# Substitutions in a nanobody against methylated-DNA--protein-cysteine methyltransferase

The target was methylated-DNA--protein-cysteine methyltransferase from Bacteroidota.

Target sequence: MYVKAYFSAPIGWFEITGSELGVRTVHYCDKPGEPLKDLPADHPVAVCVSQLEEYFSGKRQAFEVKLDWSGLPEFQKRVWEELLKIPYGKTVSYSDIAERVGDPAAVRAVGMANRSNPWAVVVPCHRVIGKGGELRGYFYGLDTKMKLLRHENPVRFAEQGELF

Starting nanobody, numbered sequentially along the chain: QVQLQESGGGLVQAGGSLRLSCAASRSDFSPSQWNWYRQPPGMQRELVATIWINNDANYADSVKGRFTISRDRARNTVYLQMNSLKPEDTGVYYCNATSFSVSSPRGRAYWGQGTQVTVSS

Predicted structure:
Amino acid sequence: MYVKAYFSAPIGWFEITGSELGVRTVHYCDKPGEPLKDLPADHPVAVCVSQLEEYFSGKRQAFEVKLDWSGLPEFQKRVWEELLKIPYGKTVSYSDIAERVGDPAAVRAVGMANRSNPWAVVVPCHRVIGKGGELRGYFYGLDTKMKLLRHENPVRFAEQGELF
Amino acid sequence: QVQLQESGGGLVQAGGSLRLSCAASRSDFSPSQWNWYRQPPGMQRELVATIWINNDANYADSVKGRFTISRDRARNTVYLQMNSLKPEDTGVYYCNATSFSVSSPRGRAYWGQGTQVTVSS
Repeated sequence: MYVKAYFSAPIGWFEITGSELGVRTVHYCDKPGEPLKDLPADHPVAVCVSQLEEYFSGKRQAFEVKLDWSGLPEFQKRVWEELLKIPYGKTVSYSDIAERVGDPAAVRAVGMANRSNPWAVVVPCHRVIGKGGELRGYFYGLDTKMKLLRHENPVRFAEQGELF
Repeated sequence: QVQLQESGGGLVQAGGSLRLSCAASRSDFSPSQWNWYRQPPGMQRELVATIWINNDANYADSVKGRFTISRDRARNTVYLQMNSLKPEDTGVYYCNATSFSVSSPRGRAYWGQGTQVTVSS
């Protein structure tokens, strides 16, 4: 019952997988594979693709996508739920998230959960950075993380030294 | 399943060069990142280099300027060009890749078997 769809964004291709239970993964990929079948417009995967198109065109700041959380570890789900609360164009620190999940000592575990996020962009792990503004890490590389942050807040994350 | 196979190791004099290769057994394998690790004699495995699918790369401080990671998308192969080799570069080199799937939505790591690099002084 799982299907795949592909979306071309300015930062690269995305593969979206899921079922009628919800979107199972969103991840950055090299190039598209073959779609398995046409999807109804209200299928969770089709909704996710449509909303990603809106996000990258600047028309959407928040996602309303049904996600399939089944079988995922409870601590990581708590982290990802806190990530969903981070507003578009804003960032929080890893220690902020550790505090919000009720375990201020779990900063390393938050970082690991952040890296294992099944839903790139939709669950905004890219919005978690170091307290000093350092990017720390991102599963798809720091350049990709910076591109997403710059998309959401170009004033704060403008390239230094760029003129016109 | 996907199997990763390293090659290109061997014995080399200090100052020499080697090029390691890591080939995936399936052409449809599309990982989000590739890594090279090494395990020096009697020590723990350590990360050497990473390349992401957008071709960004990162290196351990001990190899910066000497090693270059690259990939050939068409052959589904990753390379590690090692120049100006030192005896402390001796070890077993492993390639590693990570990808997502519906059954592993948090990602799954794939490891090669390793290739020996020995740098003599």

All structures and effects on binding were computed, and none was measured in the laboratory.

## Proline 105 to valine

Changing proline 105 to valine in the binder's CDR3 loop was predicted to impair binding severely. Pro105 had rested against the target's Arg24 and Pro118, whereas the variant could not be placed reliably on the target. Valine is similar in size but lacks the ring that restrains the backbone, so the loop may have depended on that restraint.

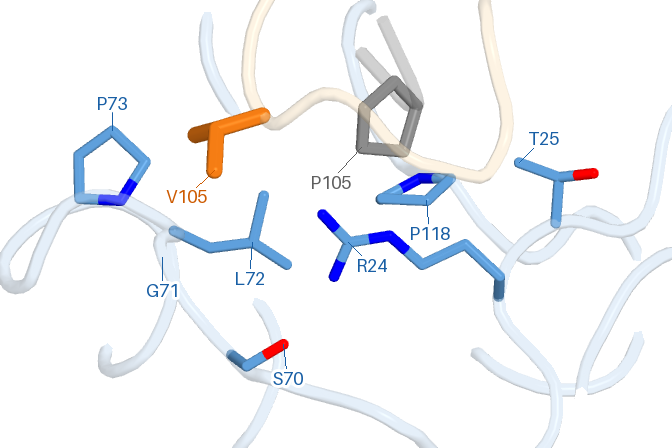
Proline 105 to valine, overlaid on the earlier pose, with the old side chain gray, the new one orange and target residues, including Arg24 and Pro118, blue. The close-ups each come from a single predicted structure, whose polar contacts are dashed; the discussion ignores those that don't recur across predictions.

## Asparagine 54 to proline and proline 105 to valine

When asparagine 54 to proline in CDR2 was combined with proline 105 to valine, computed binding went down sharply from the starting design. Asn54 had touched the target's Tyr28, and no dependable complex emerged after the change. The valine had been very damaging alone, so the effect of Pro54 remained unknown.

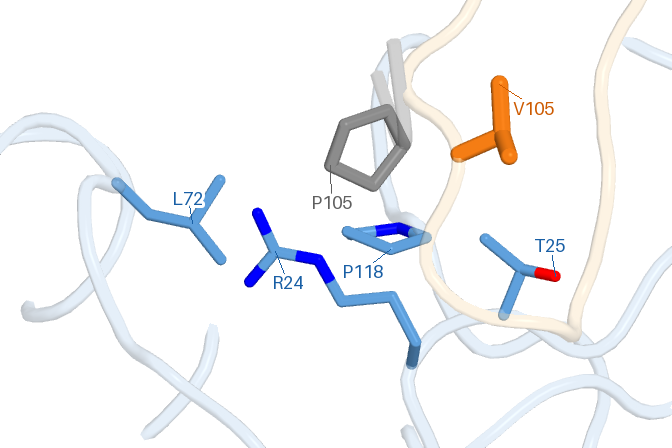
Proline 105 to valine in the double variant, overlaid on the earlier pose near target Arg24 and Pro118.

## Valine 102 to leucine

Substituting valine 102 to leucine in CDR3 was expected to reduce affinity greatly. Val102 had fitted against the target's Tyr2, Thr17 and Arg24, with a backbone hydrogen bond to Arg24. The variant's position was uncertain. Leucine is also hydrophobic but reaches farther and branches differently, which suggested that shape mattered here.

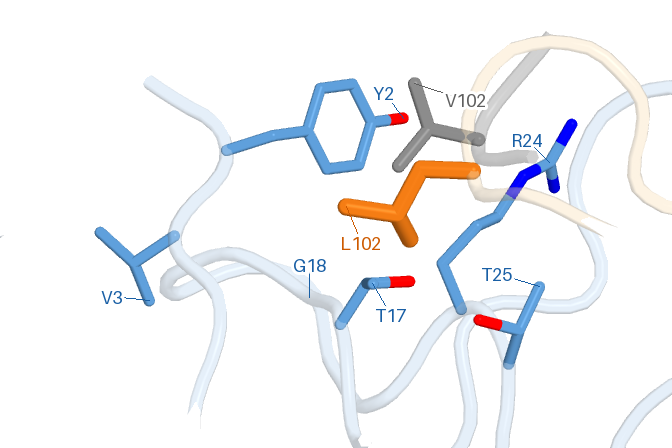
Valine 102 to leucine, superimposed on the earlier pose beside target Tyr2, Thr17 and Arg24.

## Glutamine 33 to tyrosine

The variant carrying glutamine 33 to tyrosine in CDR1 was expected to be a much weaker binder. Gln33 had lain against the target's Phe139 and formed hydrogen bonds with that residue's backbone and with target Arg115. Tyrosine yielded no convincing complex, perhaps because its rigid ring could not reproduce the bonds of a flexible amide.

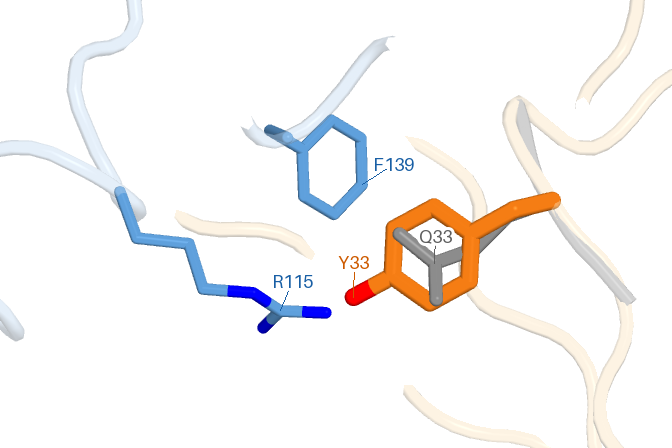
Glutamine 33 to tyrosine, overlaid on the earlier pose with target Arg115 and Phe139.

## Serine 103 to glutamate

With serine 103 to glutamate in CDR3, predicted binding was improved. Neither side chain made a lasting contact with the target, and elsewhere the binder's Asp56 stopped pressing against the similarly charged target Asp143, although it remained close. The contacts did not clearly explain the gain. This variant became the best design so far, and Glu103 was carried forward.

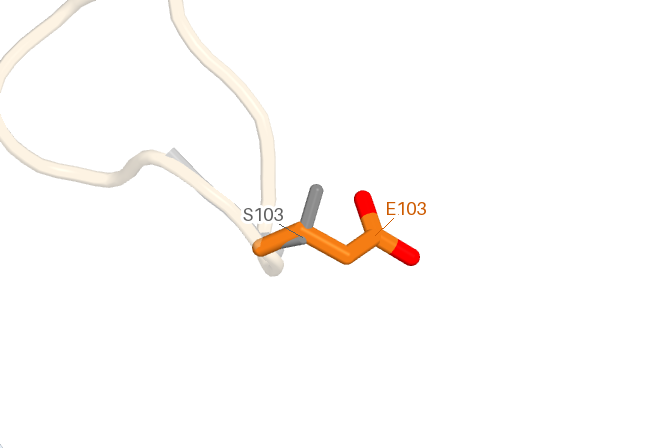
Serine 103 to glutamate, with no target residue near enough to show.

## Glutamine 33 to tyrosine and valine 102 to tryptophan

Together, glutamine 33 to tyrosine and valine 102 to tryptophan were predicted to impair binding badly relative to the Glu103 design. Gln33 had bonded to the backbone of target Phe139, and Val102 had met target Tyr2, Thr17 and Arg24. No reliable arrangement was found with the two aromatic rings. Either might have crowded its site, and the tyrosine had already fared poorly alone.

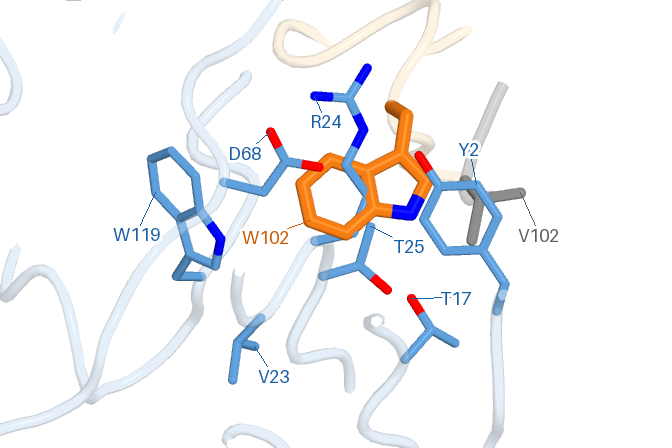
Valine 102 to tryptophan, superimposed on the earlier pose near target Tyr2, Thr17 and Arg24.

## Serine 30 to arginine and tryptophan 52 to phenylalanine

Pairing serine 30 to arginine in CDR1 with tryptophan 52 to phenylalanine in CDR2 was expected to enhance affinity. Position 30 had no persistent target contact before or after. Trp52 had hydrogen-bonded to the backbone of target Phe139 and covered Tyr140 and Gly141, while Phe52 gave up the bond and lay against all three residues.

The smaller ring may have fitted this target loop better, but neither substitution was tested alone, so neither could be given the credit. Both joined Glu103 in the best design so far.

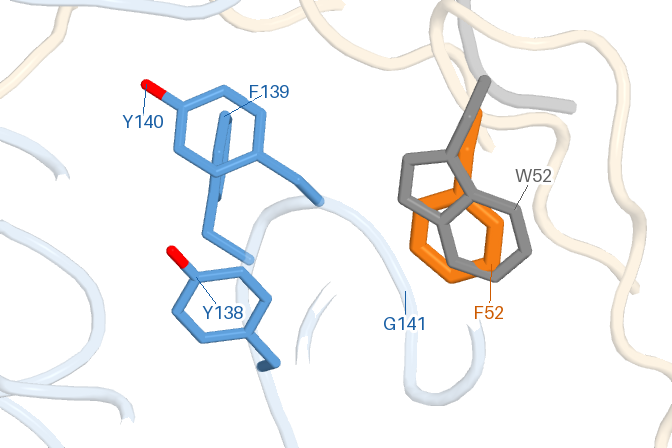
Tryptophan 52 to phenylalanine beside target Tyr138, Phe139, Tyr140 and Gly141.

## Phenylalanine 100 to histidine

Changing phenylalanine 100 to histidine in CDR3 made computed binding go down from that new best. Phe100 had nestled among the target's His27, Phe139 and Tyr140. Histidine kept the first two contacts, reached target Thr25 and hydrogen-bonded to Tyr140 instead of packing against it. Elsewhere, binder Arg30 gained contact with target Asp30 and Pro32, and binder Val102 with target Thr17. These additions apparently did not make up for losing a nonpolar ring in an aromatic cluster.

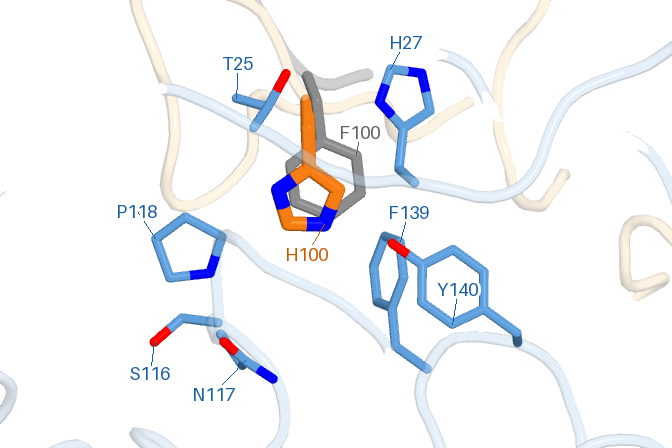
Phenylalanine 100 to histidine among target Thr25, His27, Phe139 and Tyr140.

## Isoleucine 53 to arginine and threonine 98 to tryptophan

A variant with isoleucine 53 to arginine in CDR2 and threonine 98 to tryptophan in CDR3 was expected to be a far weaker binder. Ile53 had lain along the target's Tyr28, Cys29 and Asp30, and Thr98 against its Phe139. The variant had no well-defined placement. Both replacements added bulk at occupied sites, so crowding at either was plausible.

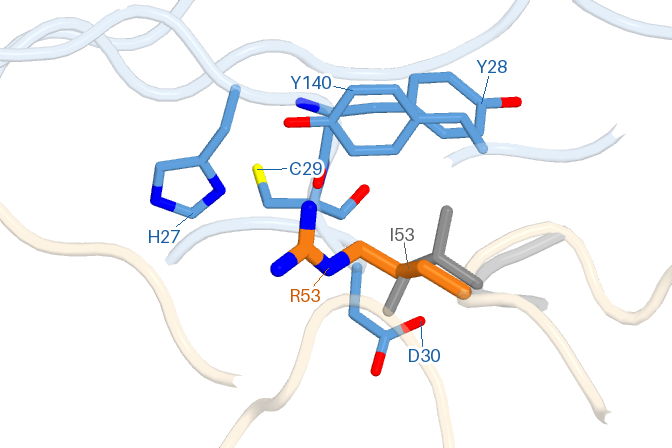
Isoleucine 53 to arginine, overlaid on the earlier pose by target Tyr28, Cys29 and Asp30.

## Alanine 109 to glutamate

After the substitution of alanine 109 to glutamate in CDR3, predicted binding was greatly reduced. Neither residue consistently touched the target, yet the nanobody shifted. Its Gln33 lost the hydrogen bond to target Phe139, its Val102 no longer packed against target Arg24, and its Asp56 moved away from target Asp143. The effect seemed indirect, perhaps arising through the conformation of CDR3.

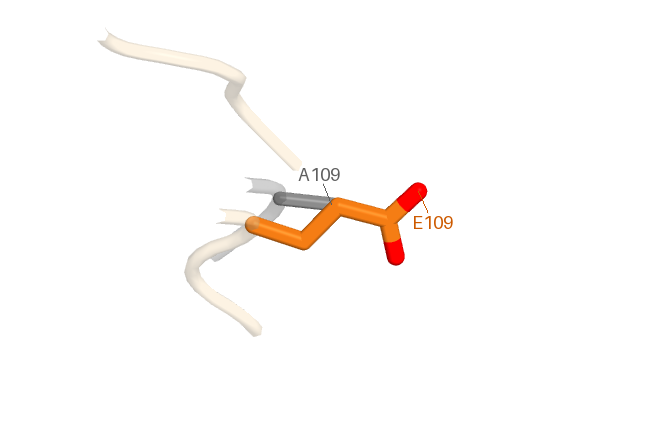
Alanine 109 to glutamate, with no target residue within drawing range.

## Serine 32 to arginine and valine 102 to isoleucine

Serine 32 to arginine in CDR1, made with valine 102 to isoleucine, was expected to reduce affinity substantially. Ser32 had sat against target Phe139 and Tyr140. Arginine kept the Phe139 contact but lost Tyr140, adding a salt bridge to target Glu15 and a hydrogen bond to the backbone of target Tyr28. Ile102 still touched target Tyr2 and kept its backbone bond to Arg24, but lost the packing against that arginine. The lost packing may have outweighed the new polar bonds, although the two substitutions could not be separated.

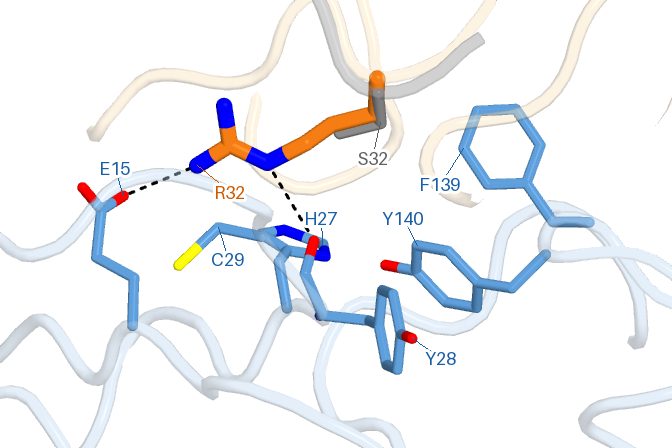
Serine 32 to arginine with target Glu15, Tyr28, Phe139 and Tyr140.

## Isoleucine 53 to proline

Isoleucine 53 to proline was predicted to impair binding heavily. Isoleucine had covered the target's Tyr28, Cys29 and Asp30, and the variant gave no trustworthy complex. Proline offers less hydrophobic reach and restricts the backbone, so it may have both removed packing and distorted CDR2.

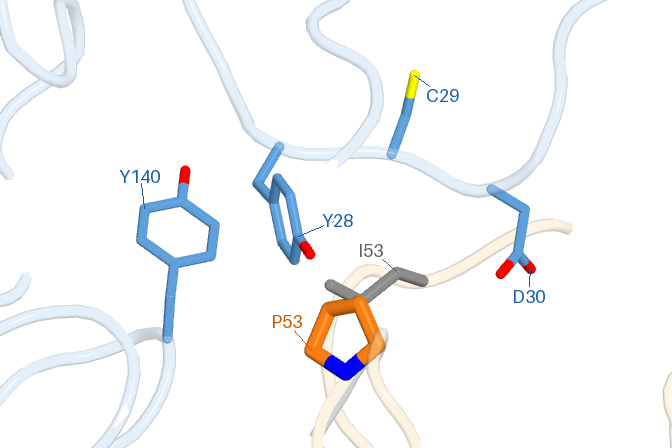
Isoleucine 53 to proline, superimposed on the earlier pose near target Tyr28, Cys29 and Asp30.

## Serine 32 to glutamate

With serine 32 to glutamate, computed binding went down steeply. Glutamate retained serine's contacts with target Phe139 and Tyr140 and added packing and a hydrogen bond with target His27. Meanwhile, binder Arg106 lost its hydrogen bond to target Gln76. As in the arginine variant, a long charged side chain may have been costly to fit beside the aromatic rings.

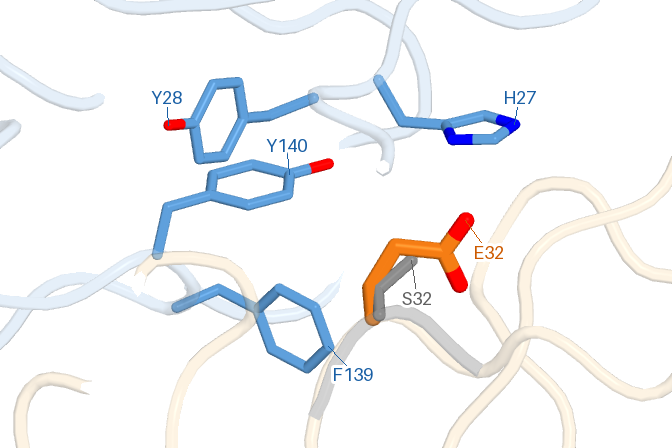
Serine 32 to glutamate beside target His27, Tyr28, Phe139 and Tyr140.

## Glutamine 33 to methionine and proline 105 to tryptophan

Combining glutamine 33 to methionine with proline 105 to tryptophan was expected to give a much weaker binder. Gln33 had engaged target Phe139, and Pro105 target Arg24 and Pro118, but the new contacts could not be modelled with confidence. Methionine cannot donate the amide's hydrogen bond, and tryptophan replaces a compact ring with a bulky one. Either could have been responsible.

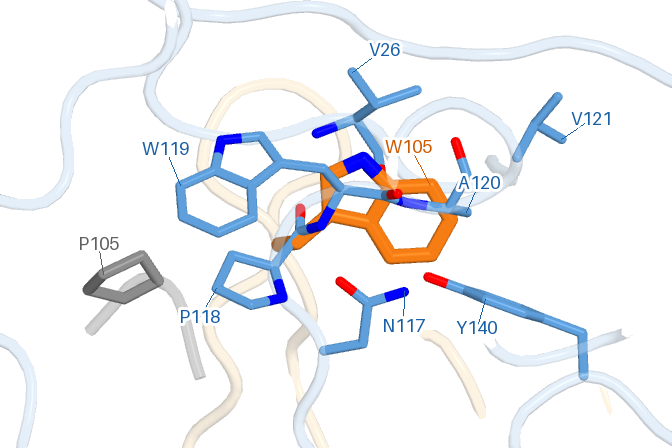
Proline 105 to tryptophan, overlaid on the earlier pose near target Asn117, Pro118 and Trp119.

## Phenylalanine 100 to arginine

For phenylalanine 100 to arginine, predicted binding was sharply reduced. Without the phenyl ring that had met the target's His27, Phe139 and Tyr140, the nanobody had no clear placement. Taken with the histidine variant, this suggested that the site preferred a nonpolar aromatic ring and tolerated a polar ring better than a flexible, charged chain.

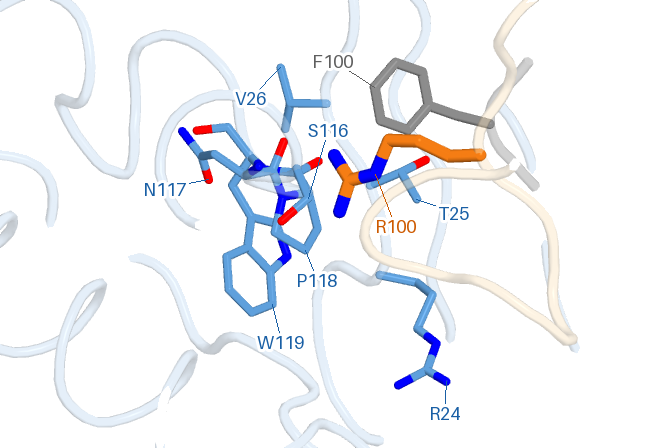
Phenylalanine 100 to arginine, superimposed on the earlier pose near target Thr25, Ser116 and Pro118.

## Aspartate 56 to glutamate

Lengthening aspartate 56 to glutamate in CDR2 was expected to reduce affinity. Asp56 had merely been near the target's Asp143. Glutamate reached target Gly141, Leu142 and Asp143 and hydrogen-bonded to the backbones of the last two. However, the negative charges remained close, and binder Arg106 lost its bond to target Gln76, which together may have outweighed the new contacts.

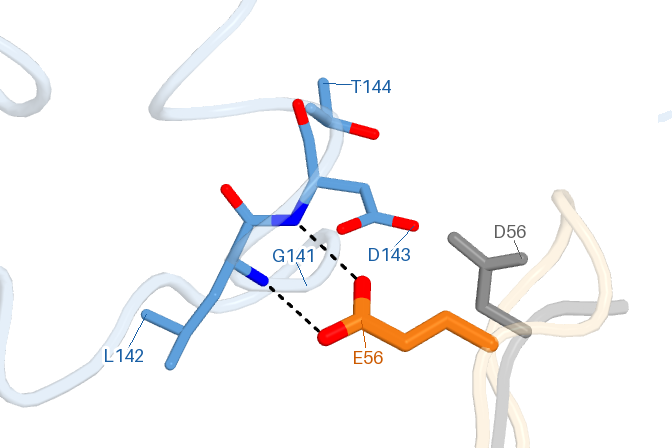
Aspartate 56 to glutamate with target Gly141, Leu142, Asp143 and Thr144.

## Glutamine 33 to serine

Shortening glutamine 33 to serine was predicted to impair binding. Glutamine had both packed against target Phe139 and bonded to its backbone, whereas serine only grazed it. Serine was probably too short to make the bond, though it cost less than tyrosine had in the starting design.

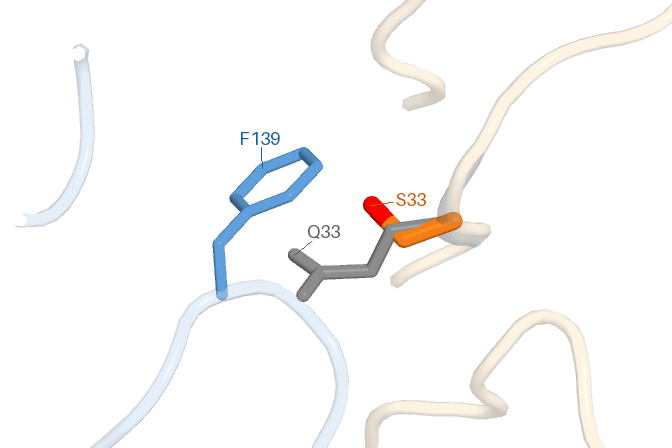
Glutamine 33 to serine next to target Phe139.

## The final design and what the target favored

The best design overall carried serine 30 to arginine, tryptophan 52 to phenylalanine and serine 103 to glutamate. It was expected to be a much stronger binder than the starting nanobody, although its interface was predicted with only moderate confidence.

Final sequence: QVQLQESGGGLVQAGGSLRLSCAASRSDFRPSQWNWYRQPPGMQRELVATIFINNDANYADSVKGRFTISRDRARNTVYLQMNSLKPEDTGVYYCNATSFSVESPRGRAYWGQGTQVTVSS

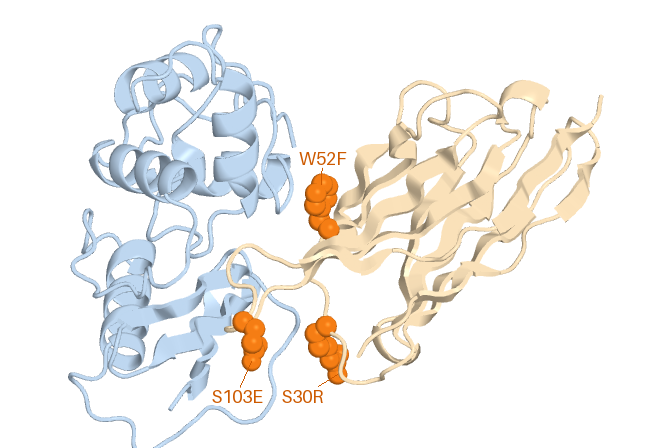
The whole final complex, with the target pale blue, the binder pale orange and the side chains that differ from the start as orange spheres.

The predictions favored a binder that surrounded the target's Phe139 and Tyr140 with a small serine at 32, a hydrogen-bonding glutamine at 33, threonine at 98 and phenylalanines at 52 and 100. Hydrophobic Ile53 covered target Tyr28 to Asp30, while compact Val102 and rigid Pro105 met target Arg24. Three binder arginines, never varied, extended the modelled interface: framework Arg71 and Arg73 formed salt bridges with target Asp30, and Arg106 bonded to target Gln76 while lying against Leu72, Pro73, Trp80 and Ser116.

The predictions disfavored variants with extra bulk at binder positions 33 or 102, long charged side chains at 32, polar residues at 100, proline at 53, glutamate at 56 or 109, or a replacement for Pro105. Additional hydrogen bonds and salt bridges did not reliably improve computed binding. The favored variants preserved the close packing and placed their new charges at 30 and 103, outside the persistent contacts.